Student: The site on the chemotaxis protein CheY from Hyphomicrobiales mixes greasy side chains with acidic ones and exposed loop backbone. How does an antibody Fv cover all three?

Target: MPDELVTILYADDDEDILSVATLSLEMVGGFTVNTCRSGREAIEEARRLRPDLIMLDVMMPGMDGPTAMGKIKADPDLAGIPVILLTARVRGAEVGEYLTLGADGVIAKPFDPMRLSDEVRGIWARAKAGGPPADAP

Starting Fv: VH: DVKLVESGGGLVKLGGSLKLSCAASGFTFRKADMSWVRQTPEKRLELVATIIPLTDYGYHPDTMKGRFTISRDNAKNTLYLQMSSLKSEDTALYYCARGLDDVPFVLGYWGQGTTLTVSS VL: DVVMTQTPLSLPVSLGDPASISCRSSQSLLGGNRKNQLHWYLQKPGQSPKLLIYKVSNRASGVPDKFSGSGSGTDFTLKISRVEAEDQGVYFCSQTYGLNTTFGGGTKLEIK

Computed backbone of the complex, before any changes:
């Protein structure tokens, strides 16, 4: 039972997207989902909840997803938590840039609510099994 | 008041197609979970399909996949069930149902149903 | 799919007597994050099903307090403290797991 994906924090400023994602992740995925509406709130809630996974919309007013991710990855208490970015812009160059910035995965919006949980599990499992740093054999 | 009125049922030959409609009023249509539930001649209740709130995506139990498609038109407040390749076991009374506001997929409101009869 | 089994299938009851209906699921409804998603419906003759009880013990709007539900895991019970003529019909339990809902086979309650 250790190293199991149970709790997810999802930040998005769109209330309807939060509702759909929460329903999908809870009803299909069986996860426990907490939500917030900004990158700053995501950091504060991540410190409080220590979730197994953080999901961030890329475009949020104030602090955007990539900026919040950078702060999370720089925090020693949070850096081990996988981060998924969600974006409406899915061109390959942009996806590659988010992965280079440290995202553990990128999911396109709109997402399929029937498939979201499997994508999230796959990304989380790969991040946890990712092994040693890039120069490992 | 929540009101759900099904229509479009009738007699259809084996292998035929039919589209059911459910006219809805009295609630915010796009935010509601809505379902088709059928009652067979043996009086068993079976989920046929559910629409995911705020989306155009539908869930279909494995036994219903491939032949039935749930959809909706938010501008008309109408839920649909497209049925194809109809079989005799599809003969049933088809209900439109809506979930409770605060408890997802608990079917709190039901229409009167529309009957589909599949003849050989 | 989760199979819901109801007992009895037929329940004749004297007017004014209590009634009890059992519902058993083929797997525990304690799994996952949404525990005990077990509901009860009544279908009176010639009518559509109507929600009575949701999440084991919560009465739906307008349902009298003579209806009560209990249970957990695999075994659930609907009780009617005093049966009246208007309580006749078929009672269904149902469960929701993920997005799927399955129903019991029904219990027909009749005044004898």
């Amino acid at each position: 039972m250790p190293d199991e994906l149970v709790t997810i924090l999802y930040a998005d400023d769109d209330e309807d997207i939060l509702s759909v994602a929460t329903l999908s992740l809870e009803m299909v995925g069986g996860f426990t989902v907490n939500t917030c509406r900004s990158g700053r709130e995501a950091i504060e809630e991540a410190r409080r909840l220590r979730p197994d996974l953080i999901m961030l919309d890329v475009m949020m007013p104030g602090m955007d997803g990539p900026t919040a991710m950078g702060k999370i990855k720089a925090d020693p208490d949070l850096a081990g938590i996988p981060v998924i970015l969600l974006t409406a812009r899915v061109r390959g160059a942009e996806v590659g840039e988010y992965l280079t910035l440290g995202a553990d995965g990128v999911i396109a919006k709109p997402f399929d609510p029937m498939r979201l949980s499997d994508e999230v599990r796959g990304i989380w499992a790969r991040a946890k099994a990712g092994g040693p740093p890039a120069d490992a054999p | 008041d929540v009101k759900l009125v099904e229509s479009g049922g009738g007699l259809v030959k084996l292998g035929g197609s039919l589209k059911l409609s459910c006219a809805a009023s009295g609630f915010t249509f796009r935010k509601a979970d809505m379902s088709w539930v059928r009652q067979t001649p043996e009086k068993r209740l079976e989920l046929v399909a559910t629409i995911i709130p705020l989306t155009d995506y539908g869930y279909h139990p494995d036994t219903m996949k491939g032949r039935f498609t749930i959809s909706r038109d938010n501008a008309k407040n109408t839920l649909y069930l497209q049925m194809s390749s109809l079989k005799s076991e599809d003969t049933a009374l088809y209900y439109c149902a809506r979930g409770l506001d605060d408890v997802p997929f608990v079917l709190g409101y039901w229409g009167q149903g529309t009957t589909l009869t599949v003849s050989s | 799919d989760v199979v819901m089994t109801q007992t009895p299938l037929s329940l004749p009851v004297s007017l004014g007597d209590p009634a009890s209906i059992s519902c058993r699921s083929s797997q525990s409804l304690l799994g996952g994050n949404r525990k005990n998603q077990l509901h009860w419906y009544l279908q009176k003759p010639g009518q559509s099903p109507k929600l009575l009880i949701y999440k084991v013990s919560n009465r739906a709007s307008g349902v009298p307090d003579k209806f009560s539900g209990s249970g957990s895991g695999t075994d659930f019970t609907l009780k009617i403290s005093r049966v009246e003529a208007e309580d006749q019909g078929v009672y269904f339990c149902s469960q929701t797991y993920g997005l799927n809902t399955t129903f019991g086979g029904g219990t027909k309650l009749e005044i004898k």

Tutor: Every structure and binding outcome here is a computer prediction, not a measurement. Numbering runs sequentially along each chain. Binder residues carry VH or VL, and the others are CheY's.

At the start, VH Arg30 forms a salt bridge with Asp16. CDR-H2 stretches from Val20 and Leu23 to Pro113 and Met114, CDR-H3 rests on Leu23 and Met27, and VL reaches from Met114 to the Gly30 loop. Each trial is compared with the reference, the best design so far.

Student: What happens to affinity with VH F105V + VL G98V?

Tutor: Predicted affinity falls sharply. VH Phe105 in CDR-H3 covers Leu23 and Met27, while VL Gly98 in CDR-L3 only grazes Met27. Valine may be too short for the first job or too bulky for the second, but the variant has no reliable pose to tell us.

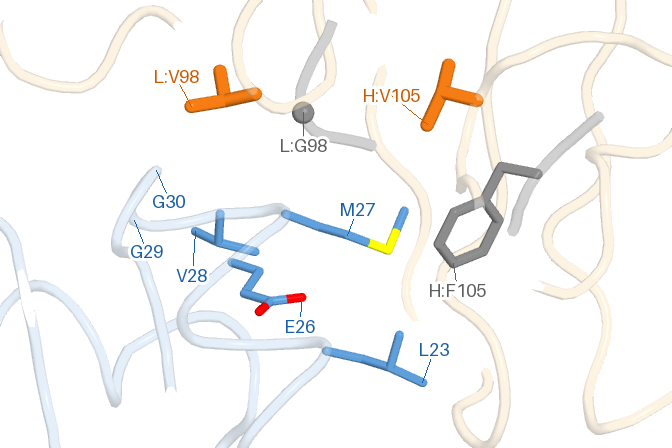
VH F105V + VL G98V near Leu23 and Met27, with old side chains gray, new ones orange and target residues blue. Throughout, dashed lines are the polar contacts of just the one model drawn; only those that persist from model to model count as bonds in the text.

Student: Suppose we introduce VH L54A + VH F105Y. What happens to binding?

Tutor: It is predicted to weaken greatly, with no dependable placement. Alanine trims VH Leu54, which lies against Asp16 and Val20, and tyrosine brings a hydroxyl toward nonpolar Leu23 and Met27. Either could be costly.

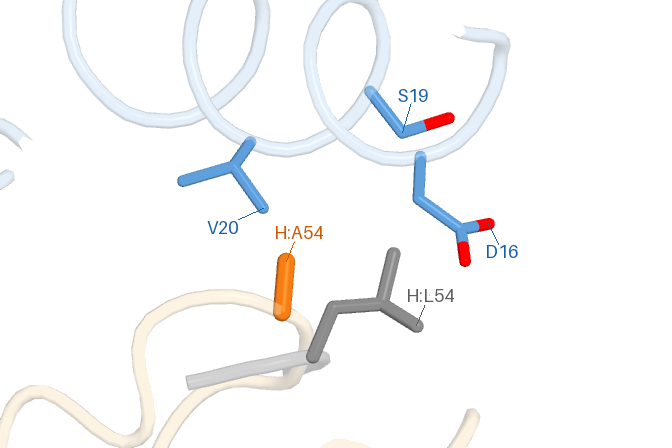
VH L54A near Asp16 and Val20, laid onto the earlier design's pose.

Student: Is complex formation favoured or disfavoured by VH I52G + VH L54R?

Tutor: Strongly disfavoured in the prediction, and the pose is uncertain. Glycine removes the side chain with which VH Ile52 touches Pro113. Arginine might seem a partner for Asp16, but it also replaces the leucine covering Val20.

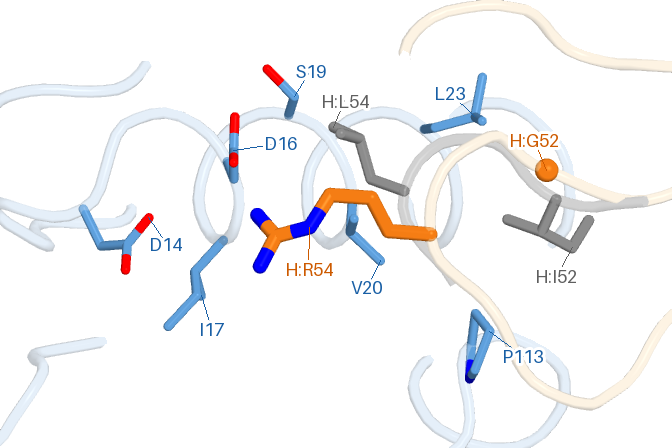
VH I52G + VH L54R near Asp16, Val20 and Pro113, laid onto the earlier design's pose.

Student: What does VH P53R + VL G31L do to affinity?

Tutor: Predicted affinity rises, and this becomes the reference. VH Arg53 in CDR-H2 packs against Leu23 as the proline did, and VL position 31 in CDR-L1 makes no lasting contact before or after. The gains lie elsewhere: VH Lys31 pairs with Asp16, VH Ile52 reaches Leu23, and VH Pro104 reaches Met27. The loops may settle differently, though neither mutation can be credited alone.

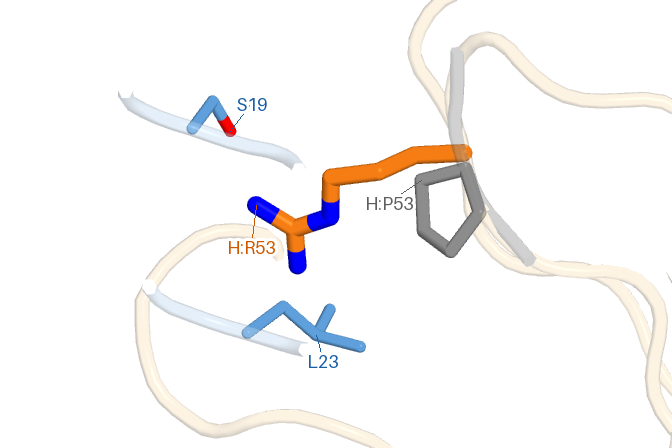
VH P53R beside Ser19 and Leu23.

Student: Suppose we add VH Y57P + VH F105Y.

Tutor: Binding would probably be much weaker, and no convincing pose emerges. VH Tyr57 in CDR-H2 lies against Asp112 and Pro113; proline removes its ring and constrains the backbone. Tyrosine at VH 105 has now appeared in two poor variants, but never by itself.

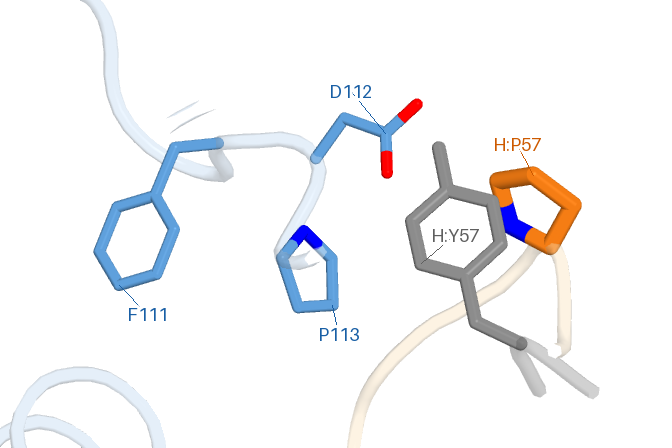
VH Y57P beside Asp112 and Pro113.

Student: Does VL N33Y favour or disfavour the complex?

Tutor: It is predicted to disfavour it heavily. In the reference, VL Asn33 in CDR-L1 hydrogen-bonds to the backbone of Glu26, Gly30 and Phe31. This single mutation leaves no trustworthy pose, so I infer that a large ring cannot stand in for a compact amide that both donates and accepts hydrogen bonds.

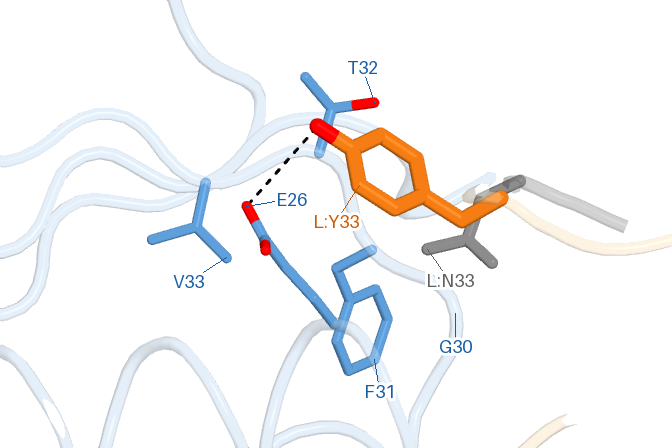
VL N33Y near Glu26, Gly30 and Phe31.

Student: How does affinity respond to VH T55R + VL N33G?

Tutor: Computed affinity drops steeply, with no settled pose. Glycine removes that same amide, while arginine puts a long, charged chain where VH Thr55 meets Val20. Both are plausible causes.

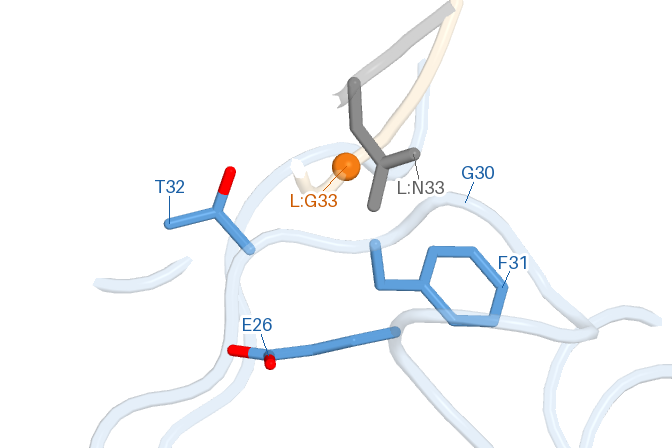
VL N33G near Glu26, Gly30 and Phe31.

Student: What if we try VH I52L + VL N33V?

Tutor: Binding is expected to weaken greatly, and the placement is unreliable. Leucine keeps VH 52 nonpolar beside Leu23 but moves the branch point. Valine is close to asparagine in size, yet its side chain cannot hydrogen-bond. That fits a need for the amide, although the VH change may contribute.

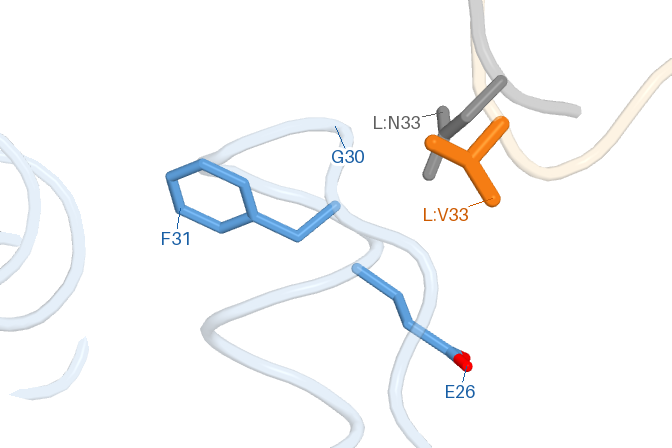
VL N33V near Glu26, Gly30 and Phe31.

Student: Is the complex favoured by VH K31R + VL G98E?

Tutor: It is disfavoured in the prediction, so the reference stays. VH Arg31 in CDR-H1 keeps the lysine's salt bridge to Asp16, and VL Glu98 only brushes Met27, like the glycine. However, VH Pro104 loses Met27, and VL Asn33 loses its bonds to Glu26 and Gly30. The mutated residues' own contacts don't explain that shift.

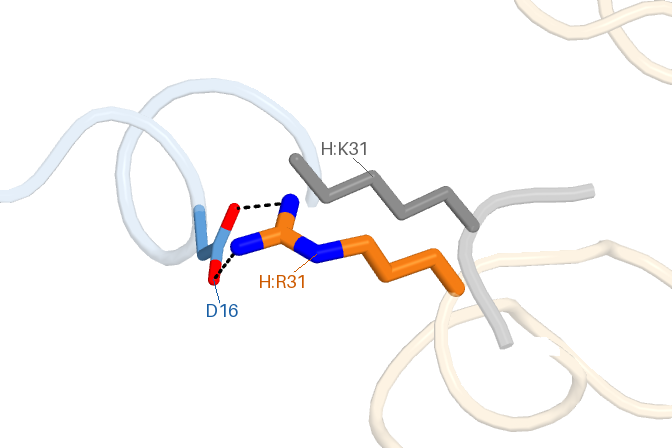
VH K31R beside Asp16.

Student: What happens to affinity with VH F105M + VL L99F?

Tutor: Predicted affinity rises, making this the new reference. VH Met105 still covers Leu23 and Met27. In CDR-L3, VL Leu99 touched Val28 and Met114; phenylalanine keeps both and adds Leu23 and Pro113. A broad ring beside a flexible chain may fill this nonpolar patch better.

VL Asn33 also gains a main-chain hydrogen bond with Gly30, VL Arg34 reaches Gly30, and VL Thr96 meets Met27. The improvement comes despite losing the VH Lys31 salt bridge, VH Ile52's contact with Leu23 and VL Asn33's bond to Glu26.

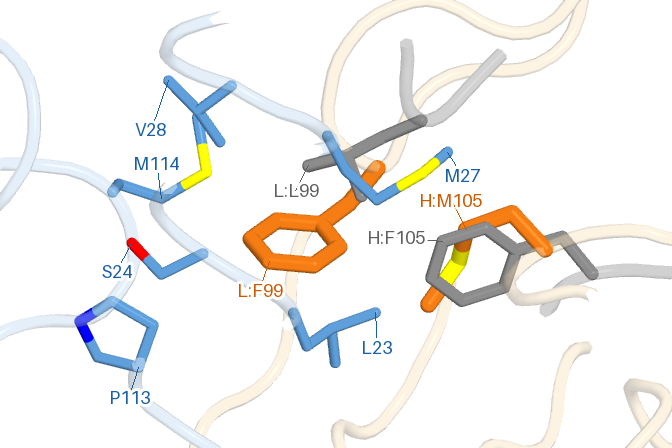
VH F105M + VL L99F among Leu23, Met27, Val28, Pro113 and Met114.

Student: Suppose VH L54P + VH Y57R goes in.

Tutor: Binding would probably weaken a great deal, and no firm pose is found. Proline could distort CDR-H2 where it meets Asp16 and Val20. Arginine trades the ring now lying on Pro113 and Met114 for a charge, which may suit them poorly.

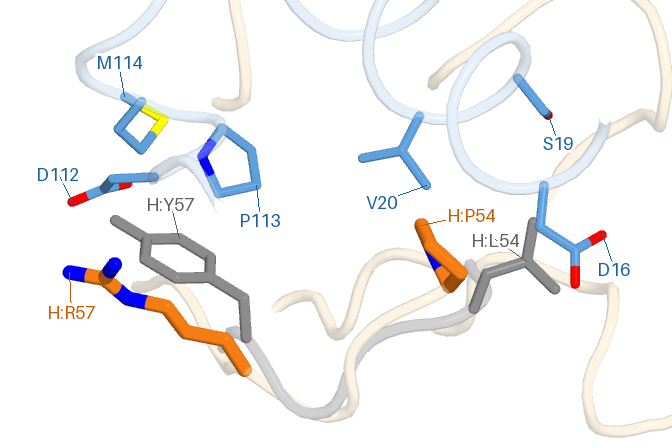
VH L54P + VH Y57R near Val20, Pro113 and Met114, laid onto the earlier design's pose.

Student: Is complex formation favoured or disfavoured by VH R53F + VH M105F?

Tutor: Strongly disfavoured, by prediction. VH Arg53 now hydrogen-bonds to Ser19; phenylalanine touches Ser19, Val20 and Leu23 but cannot make that bond. The restored VH Phe105 holds only Leu23. VH Pro104 and VL Thr96 also lose Met27, and VL Asn33 stops packing against Phe31. Phenylalanine served at VH 105 earlier, so its fit may depend on its neighbours.

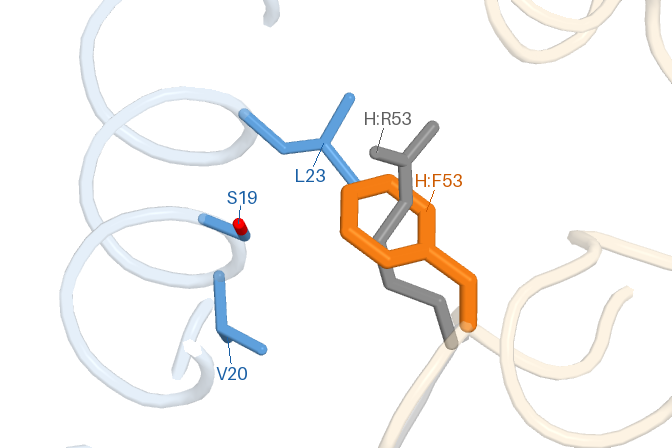
VH R53F beside Ser19, Val20 and Leu23.

Student: What does VH Y57E + VL N33D do to affinity?

Tutor: Predicted affinity falls. VH Glu57 scarcely reaches Pro113 and gives up Met114. VL Asp33 leaves Gly30, Phe31 and Thr32 and touches Val6 instead. VL Leu31 picks up Gly30, but VL Arg34 loses Met27. Aspartate has asparagine's shape without its side-chain hydrogen-bond donor, which may be why it leaves the loop.

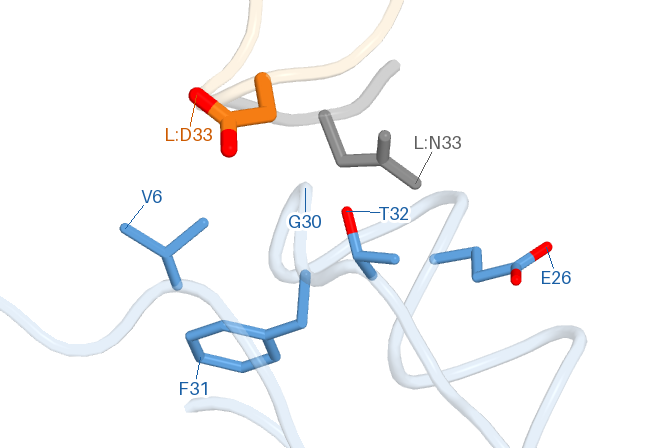
VL N33D with Val6, Gly30, Phe31 and Thr32.

Student: Suppose we introduce VH L54F.

Tutor: Binding would likely improve, and this becomes the reference. The ring keeps leucine's contacts with Asp16 and Val20 and adds Ser19. VH Ile52 regains Leu23, while VL Thr96 loses Met27. This mutation stands alone, so it earns the credit, presumably by covering more of the helix. That also fits the poor variants carrying alanine, arginine or proline here.

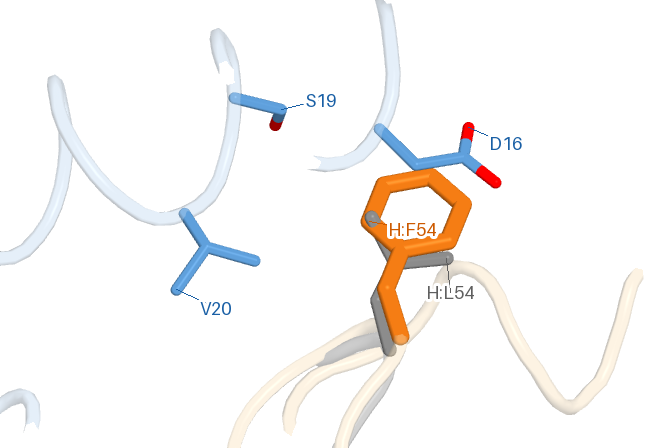
VH L54F against Asp16, Ser19 and Val20.

Student: Does VH R30G + VL F99R favour the complex?

Tutor: It is predicted to disfavour it severely, leaving no credible pose. Glycine removes the salt bridge from CDR-H1 to Asp16, and arginine puts a charge where the VL Phe99 ring sits among Leu23, Val28, Pro113 and Met114. Their costs cannot be separated.

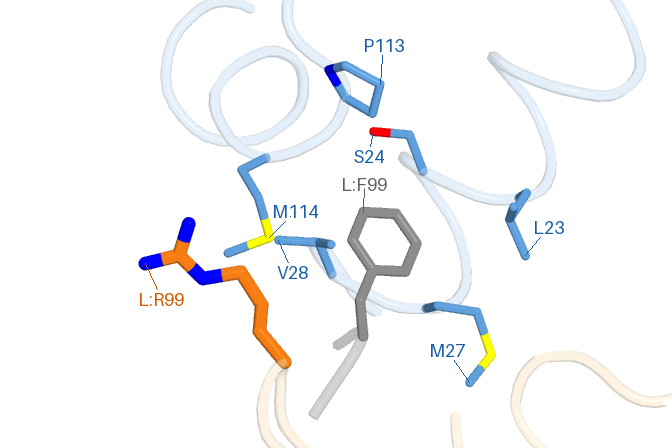
VL F99R near Leu23, Val28, Pro113 and Met114, laid onto the earlier design's pose.

Student: What happens to affinity with VH R53L + VL R34G?

Tutor: Predicted affinity falls sharply. VH Leu53 keeps Leu23 but loses Ser19 and its hydrogen bond. VL Arg34 in CDR-L1 was bonding to the backbone of Met27 and Val28 and packing against Met27 and Gly30; glycine makes no stable contact. VH Ile52 slips from Leu23 to Pro113, VH Pro104 loses Met27, and VH Met105 loses Leu23. The two arginines may help hold the nonpolar core in position.

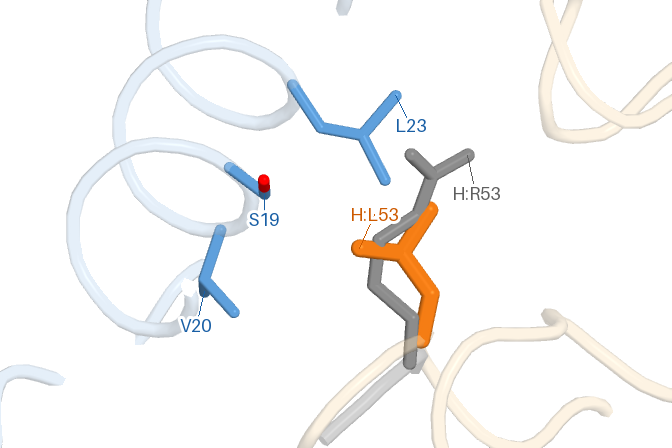
VH R53L near Ser19, Val20 and Leu23.

Student: Which design is best overall?

Tutor: The one carrying VH P53R + VH L54F + VH F105M + VL G31L + VL L99F. Its predicted binding is far better than the start's, and its modelled interface is confident.

Final Fv: VH: DVKLVESGGGLVKLGGSLKLSCAASGFTFRKADMSWVRQTPEKRLELVATIIRFTDYGYHPDTMKGRFTISRDNAKNTLYLQMSSLKSEDTALYYCARGLDDVPMVLGYWGQGTTLTVSS VL: DVVMTQTPLSLPVSLGDPASISCRSSQSLLLGNRKNQLHWYLQKPGQSPKLLIYKVSNRASGVPDKFSGSGSGTDFTLKISRVEAEDQGVYFCSQTYGFNTTFGGGTKLEIK

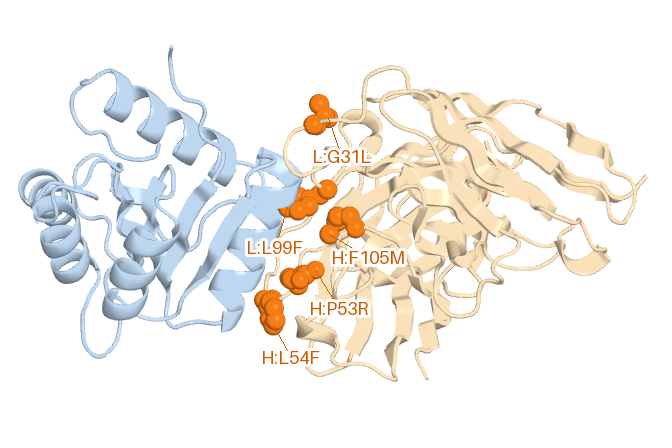
The whole final complex, with CheY pale blue, the Fv pale orange and side chains that differ from the start as orange spheres.

Student: So what does this target want from a binder?

Tutor: The predictions favour a nonpolar centre with polar anchors around it. VH Ile52, VH Pro104 and VH Met105 cover Leu23 or Met27. Aromatic rings suit VH 54 over Val20, VH 57 over Pro113 and Met114, and VL 99 between Leu23, Val28 and that same loop.

Around them, VH Arg30 pairs with Asp16, VH Arg53 bonds to Ser19, and VL Asn33 and VL Arg34 bond to CheY's backbone from Met27 to Phe31. VL Gly98 adds a main-chain bond to Met27.

The predictions argue against replacing VL Asn33, shrinking or charging the nonpolar contacts, putting proline at VH 54 or VH 57, and swapping VH Arg53 for a purely nonpolar side chain. Most of those warnings come from paired mutations; only the benefit of VH L54F and the cost of VL N33Y are seen in isolation.